# Designing a minibinder against a VOC family protein from Sphingomonadales

Target: MQMFGNYVLHHVGVIFPTITDAEDFIALMNLAEDYRGRVDQWDCLCIFTKPASGAAIELVIPAGGPLQRFNKGAGGVHHYAYEVADIGLASRDCESRGMNMLLPAPIKGAGDFLCNFIAPLSLRGVQIELVQPIRS

Starting binder: NKELKKELKELEKKVQEAYDNGESVEKIQEMIEKFIKKVAKEYDSEEAKKVIAALILVLLFSDGDEESFKNELLDALKELIS

A model of the two together, with the target as the first chain:
Amino acid sequence: MQMFGNYVLHHVGVIFPTITDAEDFIALMNLAEDYRGRVDQWDCLCIFTKPASGAAIELVIPAGGPLQRFNKGAGGVHHYAYEVADIGLASRDCESRGMNMLLPAPIKGAGDFLCNFIAPLSLRGVQIELVQPIRS
Amino acid sequence: NKELKKELKELEKKVQEAYDNGESVEKIQEMIEKFIKKVAKEYDSEEAKKVIAALILVLLFSDGDEESFKNELLDALKELIS
Repeated sequence: MQMFGNYVLHHVGVIFPTITDAEDFIALMNLAEDYRGRVDQWDCLCIFTKPASGAAIELVIPAGGPLQRFNKGAGGVHHYAYEVADIGLASRDCESRGMNMLLPAPIKGAGDFLCNFIAPLSLRGVQIELVQPIRS
Repeated sequence: NKELKKELKELEKKVQEAYDNGESVEKIQEMIEKFIKKVAKEYDSEEAKKVIAALILVLLFSDGDEESFKNELLDALKELIS
């Protein structure tokens, strides 16, 4: 499949029930925080680490809702995000292959990128995000 | 938005009927996917953005536990309608 062979893993999204859990993880793994910010559309705090071996970790700390109850509240790996040069073209390519994109047009993501999601039903439950970095 | 609230109530009814009829969780997920696209194309209000975000999060709640998914979906719809 050309999509995974041509795209670079941008980040792995991981849900942490509390900010203390997330900060403990960063310390235990000896990672470096790149930036953090509140993401109102998902009702969460997101912390991005600096990429190490080719990908960042997006630590997602929900304030409520389904993310807070993910994996019965224990959190865990939630999604993989692949970087694309043109998210419109990449989304069309996914749809031409029989995958369903959740949005008809990309939206601003948790960081300085546009995003869309492949419906997990299309991928046997694997949760994939496509991201296009925003150039200033 | 009365029109979006009406659509949400209709979706809630269809989802409940699908569960009552023993439809698969995959069929219900497909219903939600179609609804998200419809709202995203037909509405551009802040309420519509919240509806879309809430339903995306429910679909990304895929941990394999059908009862948990059902509860999340019905709870989300109830909150969005209220």

All structures and binding outcomes here are computed predictions, not measurements.

## Step 1: Glu33Val, Lys41Ala, Glu72Asp

On binder helix 2, Glu33 hydrogen-bonds to target Asn100 and Lys41 touches target Pro104. On helix 4, Glu72 forms a salt bridge with target Arg69. What does shortening all three do?

Result: The predicted effect is strongly negative. No reliable pose emerges, so the cause is unclear, although valine cannot supply glutamate's hydrogen bond.

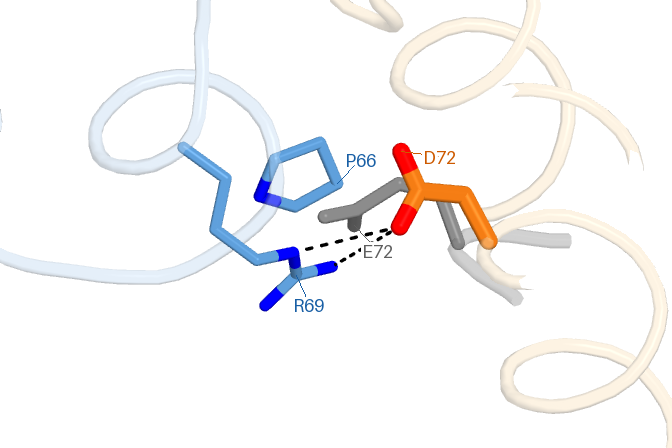
Glu72Asp near target Pro66 and Arg69, with the old side chain gray, the new one orange and target residues blue. Dashes in these pictures mark polar contacts in a single prediction; the text goes by what most predictions agree on, which may be fewer bonds.

## Step 2: Ile36Glu, Leu57Ile

Ile36, on helix 2, grazes target Leu102 and Leu103. Leu57, on helix 3, rests against target Trp42, Pro66 and Leu67. How do an acid and an isomer fare?

Result: They are expected to hurt greatly. Ile57 keeps those partners, but binder Glu33 and Lys37 lose their hydrogen bonds to target Asn100. A charge beside a hydrophobic patch may unsettle helix 2.

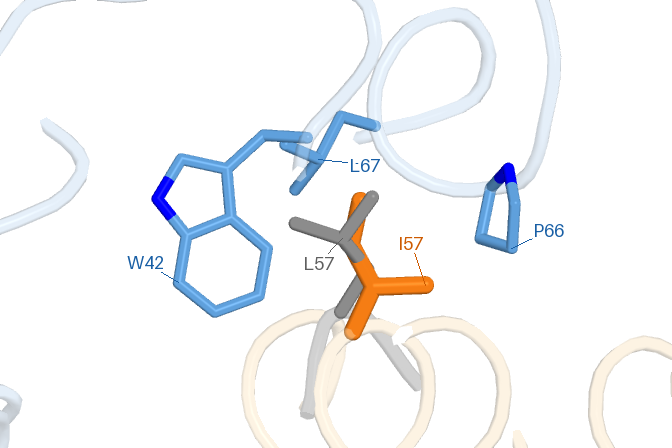
Leu57Ile with target Trp42, Pro66 and Leu67.

## Step 3: Glu26Gln, Ala53Phe, Gly64Gln

Glu26 (helix 2) touches target Leu121, Ala53 (helix 3) touches target Trp42, and the loop's Gly64 has no steady partner. What follows from removing a charge and adding bulk?

Result: This variant is predicted to bind more tightly and becomes the working design. Phe53 spans target Gln41, Trp42, Leu103 and Ile107, while Gln64 meets target Phe70 and hydrogen-bonds to the Asn71 backbone. Burying more hydrophobic surface plausibly helps, though no change is isolated.

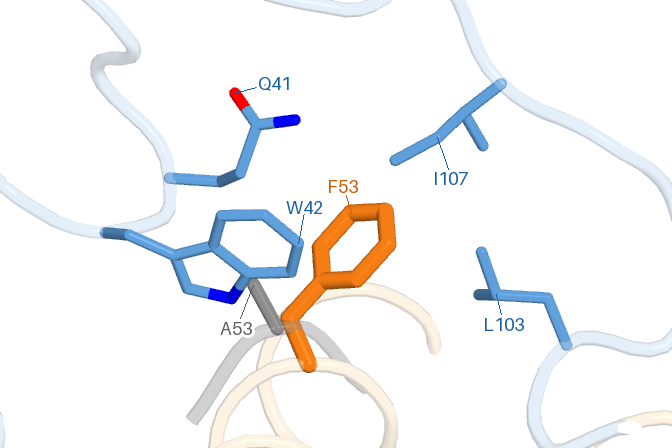
Ala53Phe with target Gln41, Trp42, Leu103 and Ile107.

## Step 4: Gln29Ala, Phe53Leu, Glu72Tyr

Gln29 (helix 2) brushes target Leu121, Phe53 covers its new patch, and Glu72 pairs with target Arg69. What happens when an aromatic ring leaves one site and appears at another?

Result: Much weaker binding is predicted. Leu53 misses target Leu103 and Ile107, and Tyr72 trades the salt bridge for a hydrogen bond to the target's Pro66 backbone. Either loss could matter.

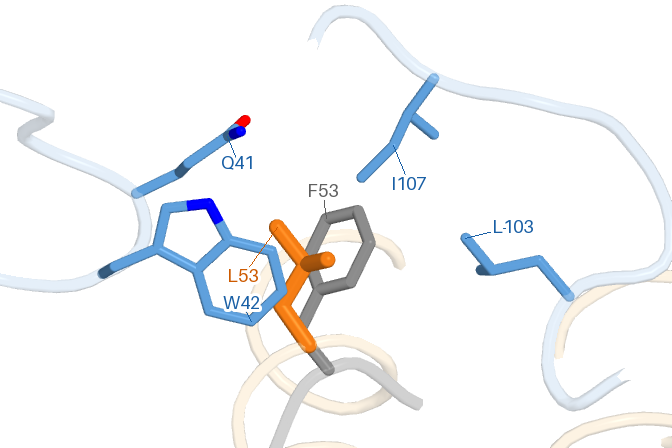
Phe53Leu with target Trp42, Leu103 and Ile107.

## Step 5: Gln26Val, Leu57Thr, Leu59Tyr

Gln26 touches target Leu121, Leu57 lies against target Trp42, Pro66 and Leu67, and Leu59 skims target Leu102. Do hydroxyl groups suit helix 3?

Result: The changes are predicted to be deleterious. Thr57 hydrogen-bonds to target Trp42 but loses Leu67, and Tyr59 bonds to the target's Leu121 backbone. These bonds may not repay the cost of burying polar groups.

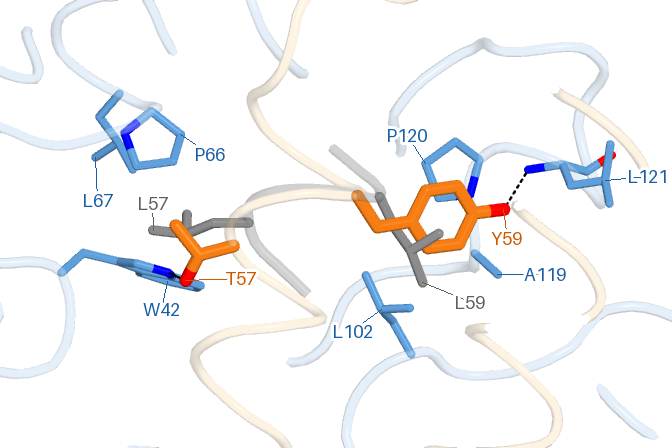
Leu57Thr and Leu59Tyr with target Trp42, Pro66, Leu102 and Leu121.

## Step 6: Asp63Leu, Gln64Arg

In the binder loop, Asp63 lightly touches target Phe70 and His78, among others, while Gln64 engages target Phe70 and Asn71. What do a hydrophobic residue and a positive charge bring?

Result: The predicted effect is sharply negative. Leu63 makes only glancing contact and Arg64 finds no steady partner. The loop's more positive charge may suit nearby target Lys72 poorly.

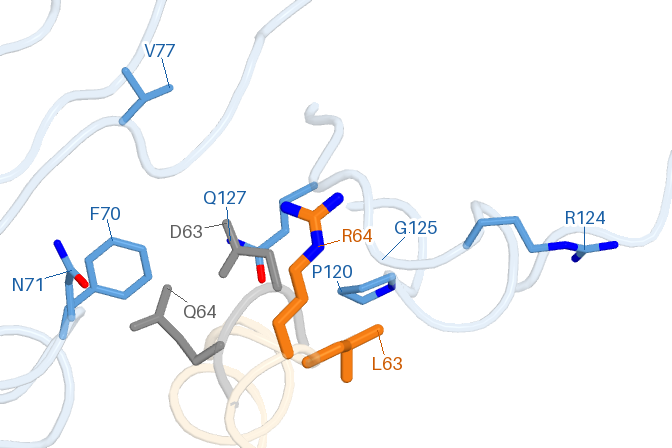
Asp63Leu and Gln64Arg with target Phe70, Asn71, Pro120 and Gly125.

## Step 7: Gln29Phe, Gln64Asn, Glu72Ala

Gln29 brushes target Leu121, Gln64 reaches target Asn71, and Glu72 pairs with target Arg69. How does one larger side chain combine with two smaller ones?

Result: The combination is expected to hurt badly. Phe29 gains target Ala119, Pro120 and Leu121, but Asn64 disengages, the salt bridge disappears, and the hydrogen bonds to target Asn100 break. The polar losses probably outweigh the packing.

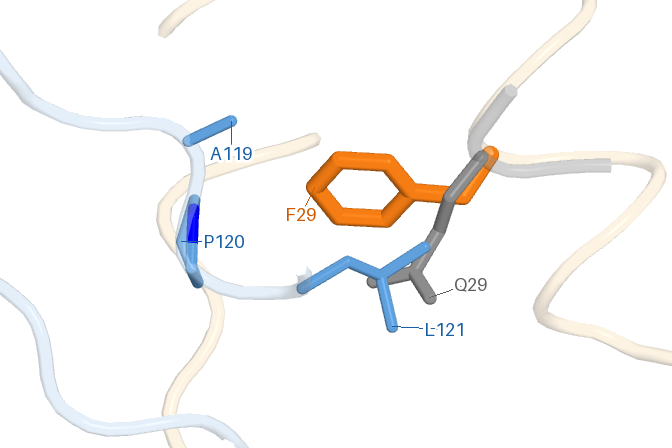
Gln29Phe with target Ala119, Pro120 and Leu121.

## Step 8: Ile56Gly, Leu57Ala

In helix 3, Ile56 contacts target Leu102 and Leu103, and Leu57 contacts target Trp42, Pro66 and Leu67. What does trimming both do?

Result: The pair is predicted to be beneficial and joins the working design. Both positions touch less, but binder Phe61 gains target Trp42 and Leu67, and binder Ile52 gains target Pro104. Smaller residues may let the helix settle differently, bringing their neighbours into contact.

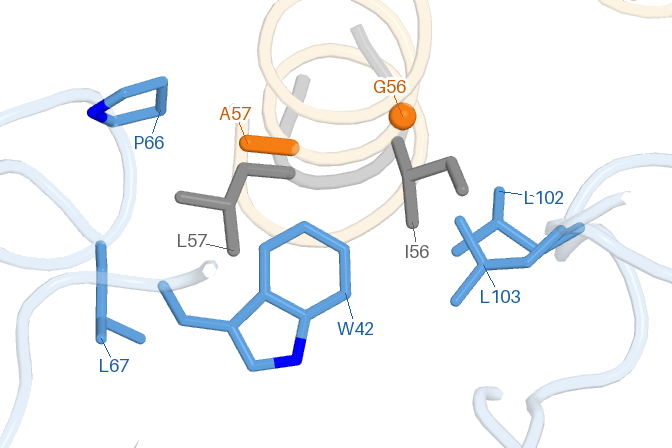
Ile56Gly and Leu57Ala with target Trp42, Pro66, Leu67, Leu102 and Leu103.

## Step 9: Phe53Ile, Leu59Gln

Phe53 extends from target Trp42 to Ile107, and Leu59 now rests on target Leu102. What about a branched residue and an amide?

Result: This variant is predicted to bind far more weakly. Ile53 falls short of target Ile107, and Gln59 sets a polar group against target Leu102. Both probably worsen the hydrophobic fit.

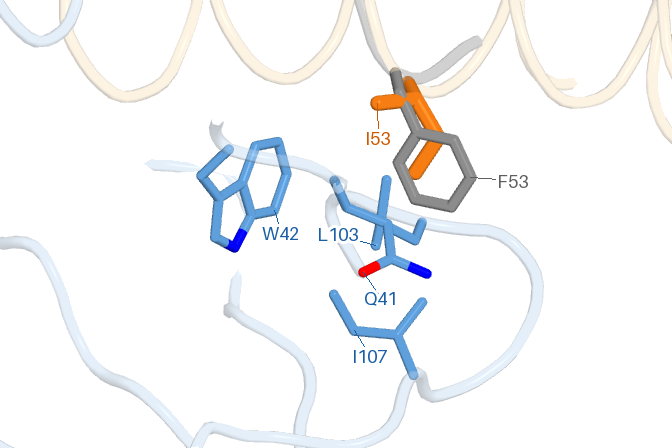
Phe53Ile with target Trp42, Leu103 and Ile107.

## Step 10: Ile36Val, Ala40Lys

Along helix 2, Ile36 grazes target Leu102 and Ala40 sits against target Pro104. What if the first shrinks and the second grows?

Result: The predicted effect is very negative. Lys40 reaches target Leu103 and bonds to the Met101 backbone, but binder Glu33 loses its hydrogen bond to target Asn100. The long lysine may displace the helix.

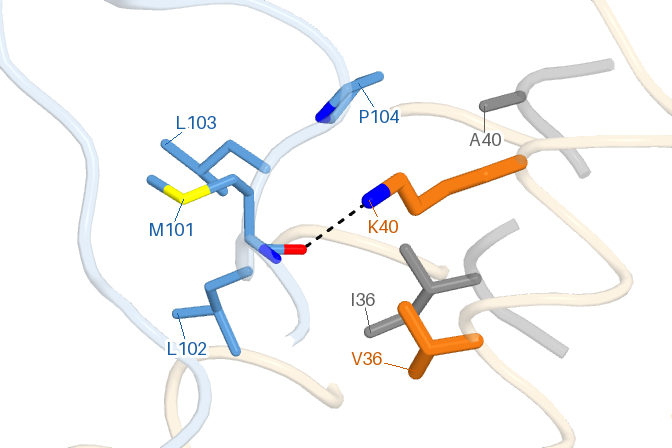
Ile36Val and Ala40Lys with target Met101, Leu102, Leu103 and Pro104.

## Step 11: Ser62Ile, Asp63Glu, Glu72Tyr

The loop's Ser62 skims target Pro66. Asp63 now bonds to the backbone of target Asn71 and Lys72 and forms a salt bridge with that lysine. Glu72 pairs with target Arg69. How do larger residues fare?

Result: They are predicted to be highly deleterious. Ile62 gains target Phe70 and Gln127, but both salt bridges vanish, and binder Phe53 and Phe61 leave target Trp42. These losses likely dominate.

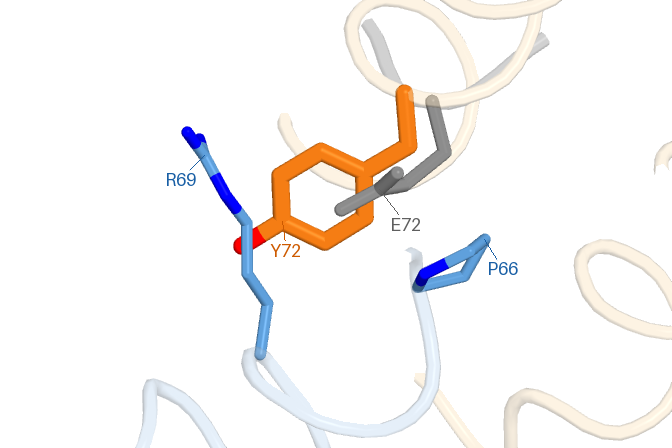
Glu72Tyr with target Pro66 and Arg69.

## Step 12: Glu30His, Phe53Leu, Ala57Gly

Glu30 (helix 2) touches target Leu121, while Phe53 and Ala57 both meet target Trp42. What comes of a histidine and further trimming?

Result: The predicted effect is neutral, and the working design stays. His30 and Gly57 make only faint contact. Unlike in step 4, Leu53 reaches target Leu103 and Ile107, suggesting that covering this patch matters more than having a ring.

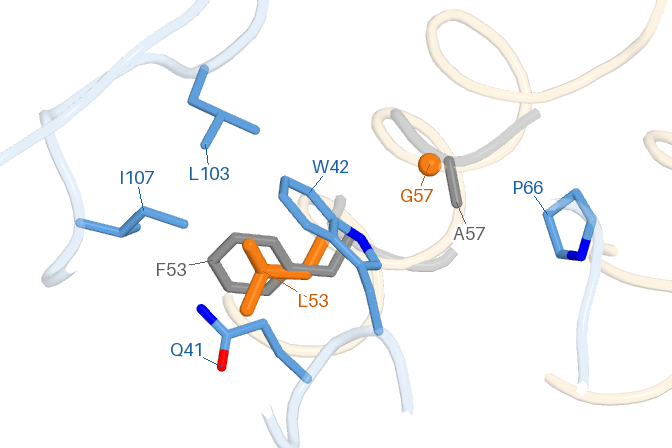
Phe53Leu and Ala57Gly with target Trp42, Pro66, Leu103 and Ile107.

## Step 13: Glu30Tyr, Asp63Glu

Glu30 lies against target Leu121, and Asp63 holds target Asn71 and Lys72. What do a ring and a longer acid do?

Result: Weaker binding is predicted. Tyr30 keeps the same partner, but Glu63 gives up aspartate's bonds and touches target Gly125. Binder Phe61 also leaves target Trp42 and Leu67. As in step 11, the acid's length seems to matter.

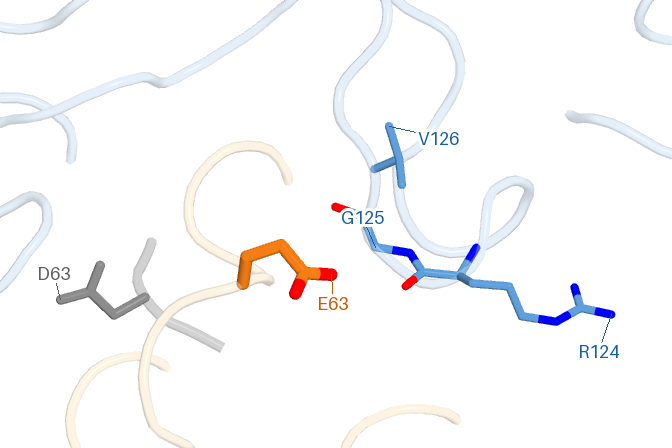
Asp63Glu near target Arg124, Gly125 and Val126, with the old binder overlaid on the new pose.

## Step 14: Ile36Met, Gly56Ala, Glu72Asp

Ile36 grazes target Leu102, Gly56 skims target Trp42 and Leu102, and Glu72 contacts target Pro66 and Arg69. How do these modest changes add up?

Result: Together they are expected to help, and all enter the working design. Ala56 nestles against target Trp42 and Leu102, Asp72 keeps the salt bridge, and Met36 stays peripheral. Alanine may fill a small gap and steady the helix. Glu72Asp also appears in step 1, so the loss there may stem from its companions.

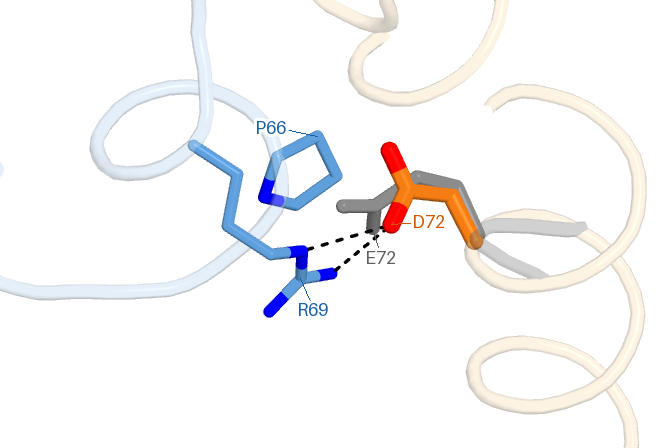
Glu72Asp with target Pro66 and Arg69.

## Step 15: Gln26Tyr, Asp72Trp

Gln26 touches target Leu121, and Asp72 pairs with target Arg69. Do aromatic rings suit these sites?

Result: They are expected to hurt considerably. Tyr26 gains no partner, and Trp72 lies on target Pro66 and Arg69 without a salt bridge. Binder Asp75 picks up the arginine, but binder Phe61 loses target Pro66, perhaps through crowding.

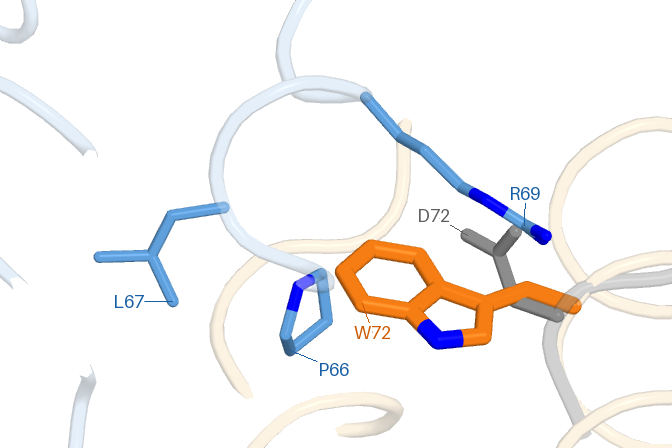
Asp72Trp with target Pro66, Leu67 and Arg69.

## Step 16: Glu12Lys, Lys49Gln

Neither Glu12 (helix 1) nor Lys49 (helix 3) steadily touches the target. Does altering their charges matter?

Result: The changes are predicted to be neutral and are not kept. Both new residues also lack steady partners, which probably explains this.

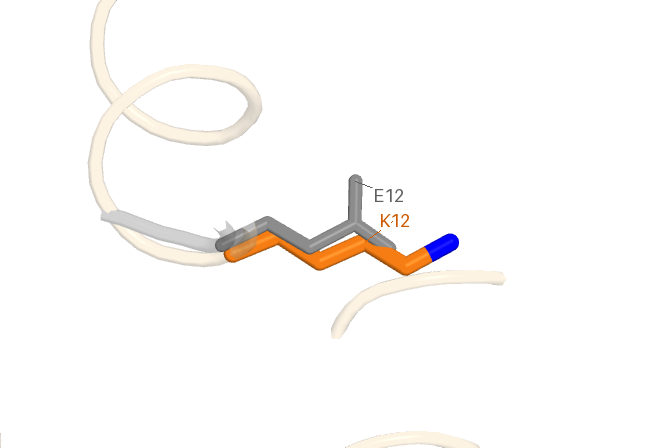
Glu12Lys, with no target residue close enough to draw.

## What the target wants

The best design comes from step 14 and carries the changes of steps 3, 8 and 14. It is predicted to bind far more tightly than the start, with a confidently modelled interface.

Final binder: NKELKKELKELEKKVQEAYDNGESVQKIQEMIEKFMKKVAKEYDSEEAKKVIFALAAVLLFSDQDEESFKNDLLDALKELIS

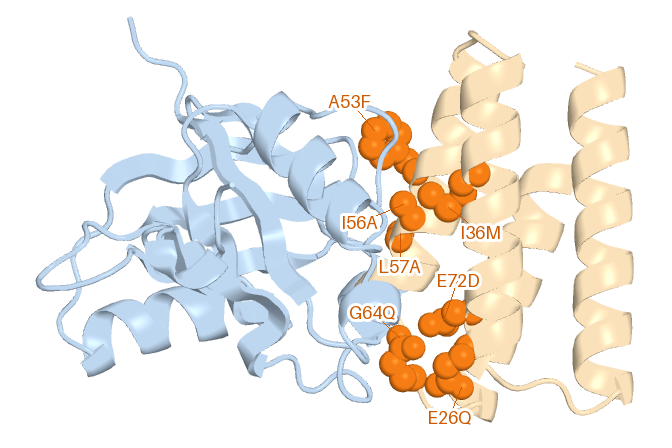
The final complex, with the target pale blue, the binder pale orange and changed side chains as orange spheres.

Although no change is tested alone, the predictions favor a hydrophobic helix 3. Binder position 53 wants a side chain that reaches target Leu103 and Ile107, such as phenylalanine. Small residues suit 56 and 57, beside target Trp42, and leucine suits 59. Binder Leu60 and Phe61, never varied, pack against target Trp42 and His78.

Around this core, the predictions favor polar anchors: binder Glu33 and Lys37 for target Asn100, binder Asp63 and Asp65 for target Lys72, and an acid at binder 72 for target Arg69. They disfavor designs with charge at binder 36 or 40, polar groups at 57 or 59, a longer residue at 63, or an aromatic ring at 72.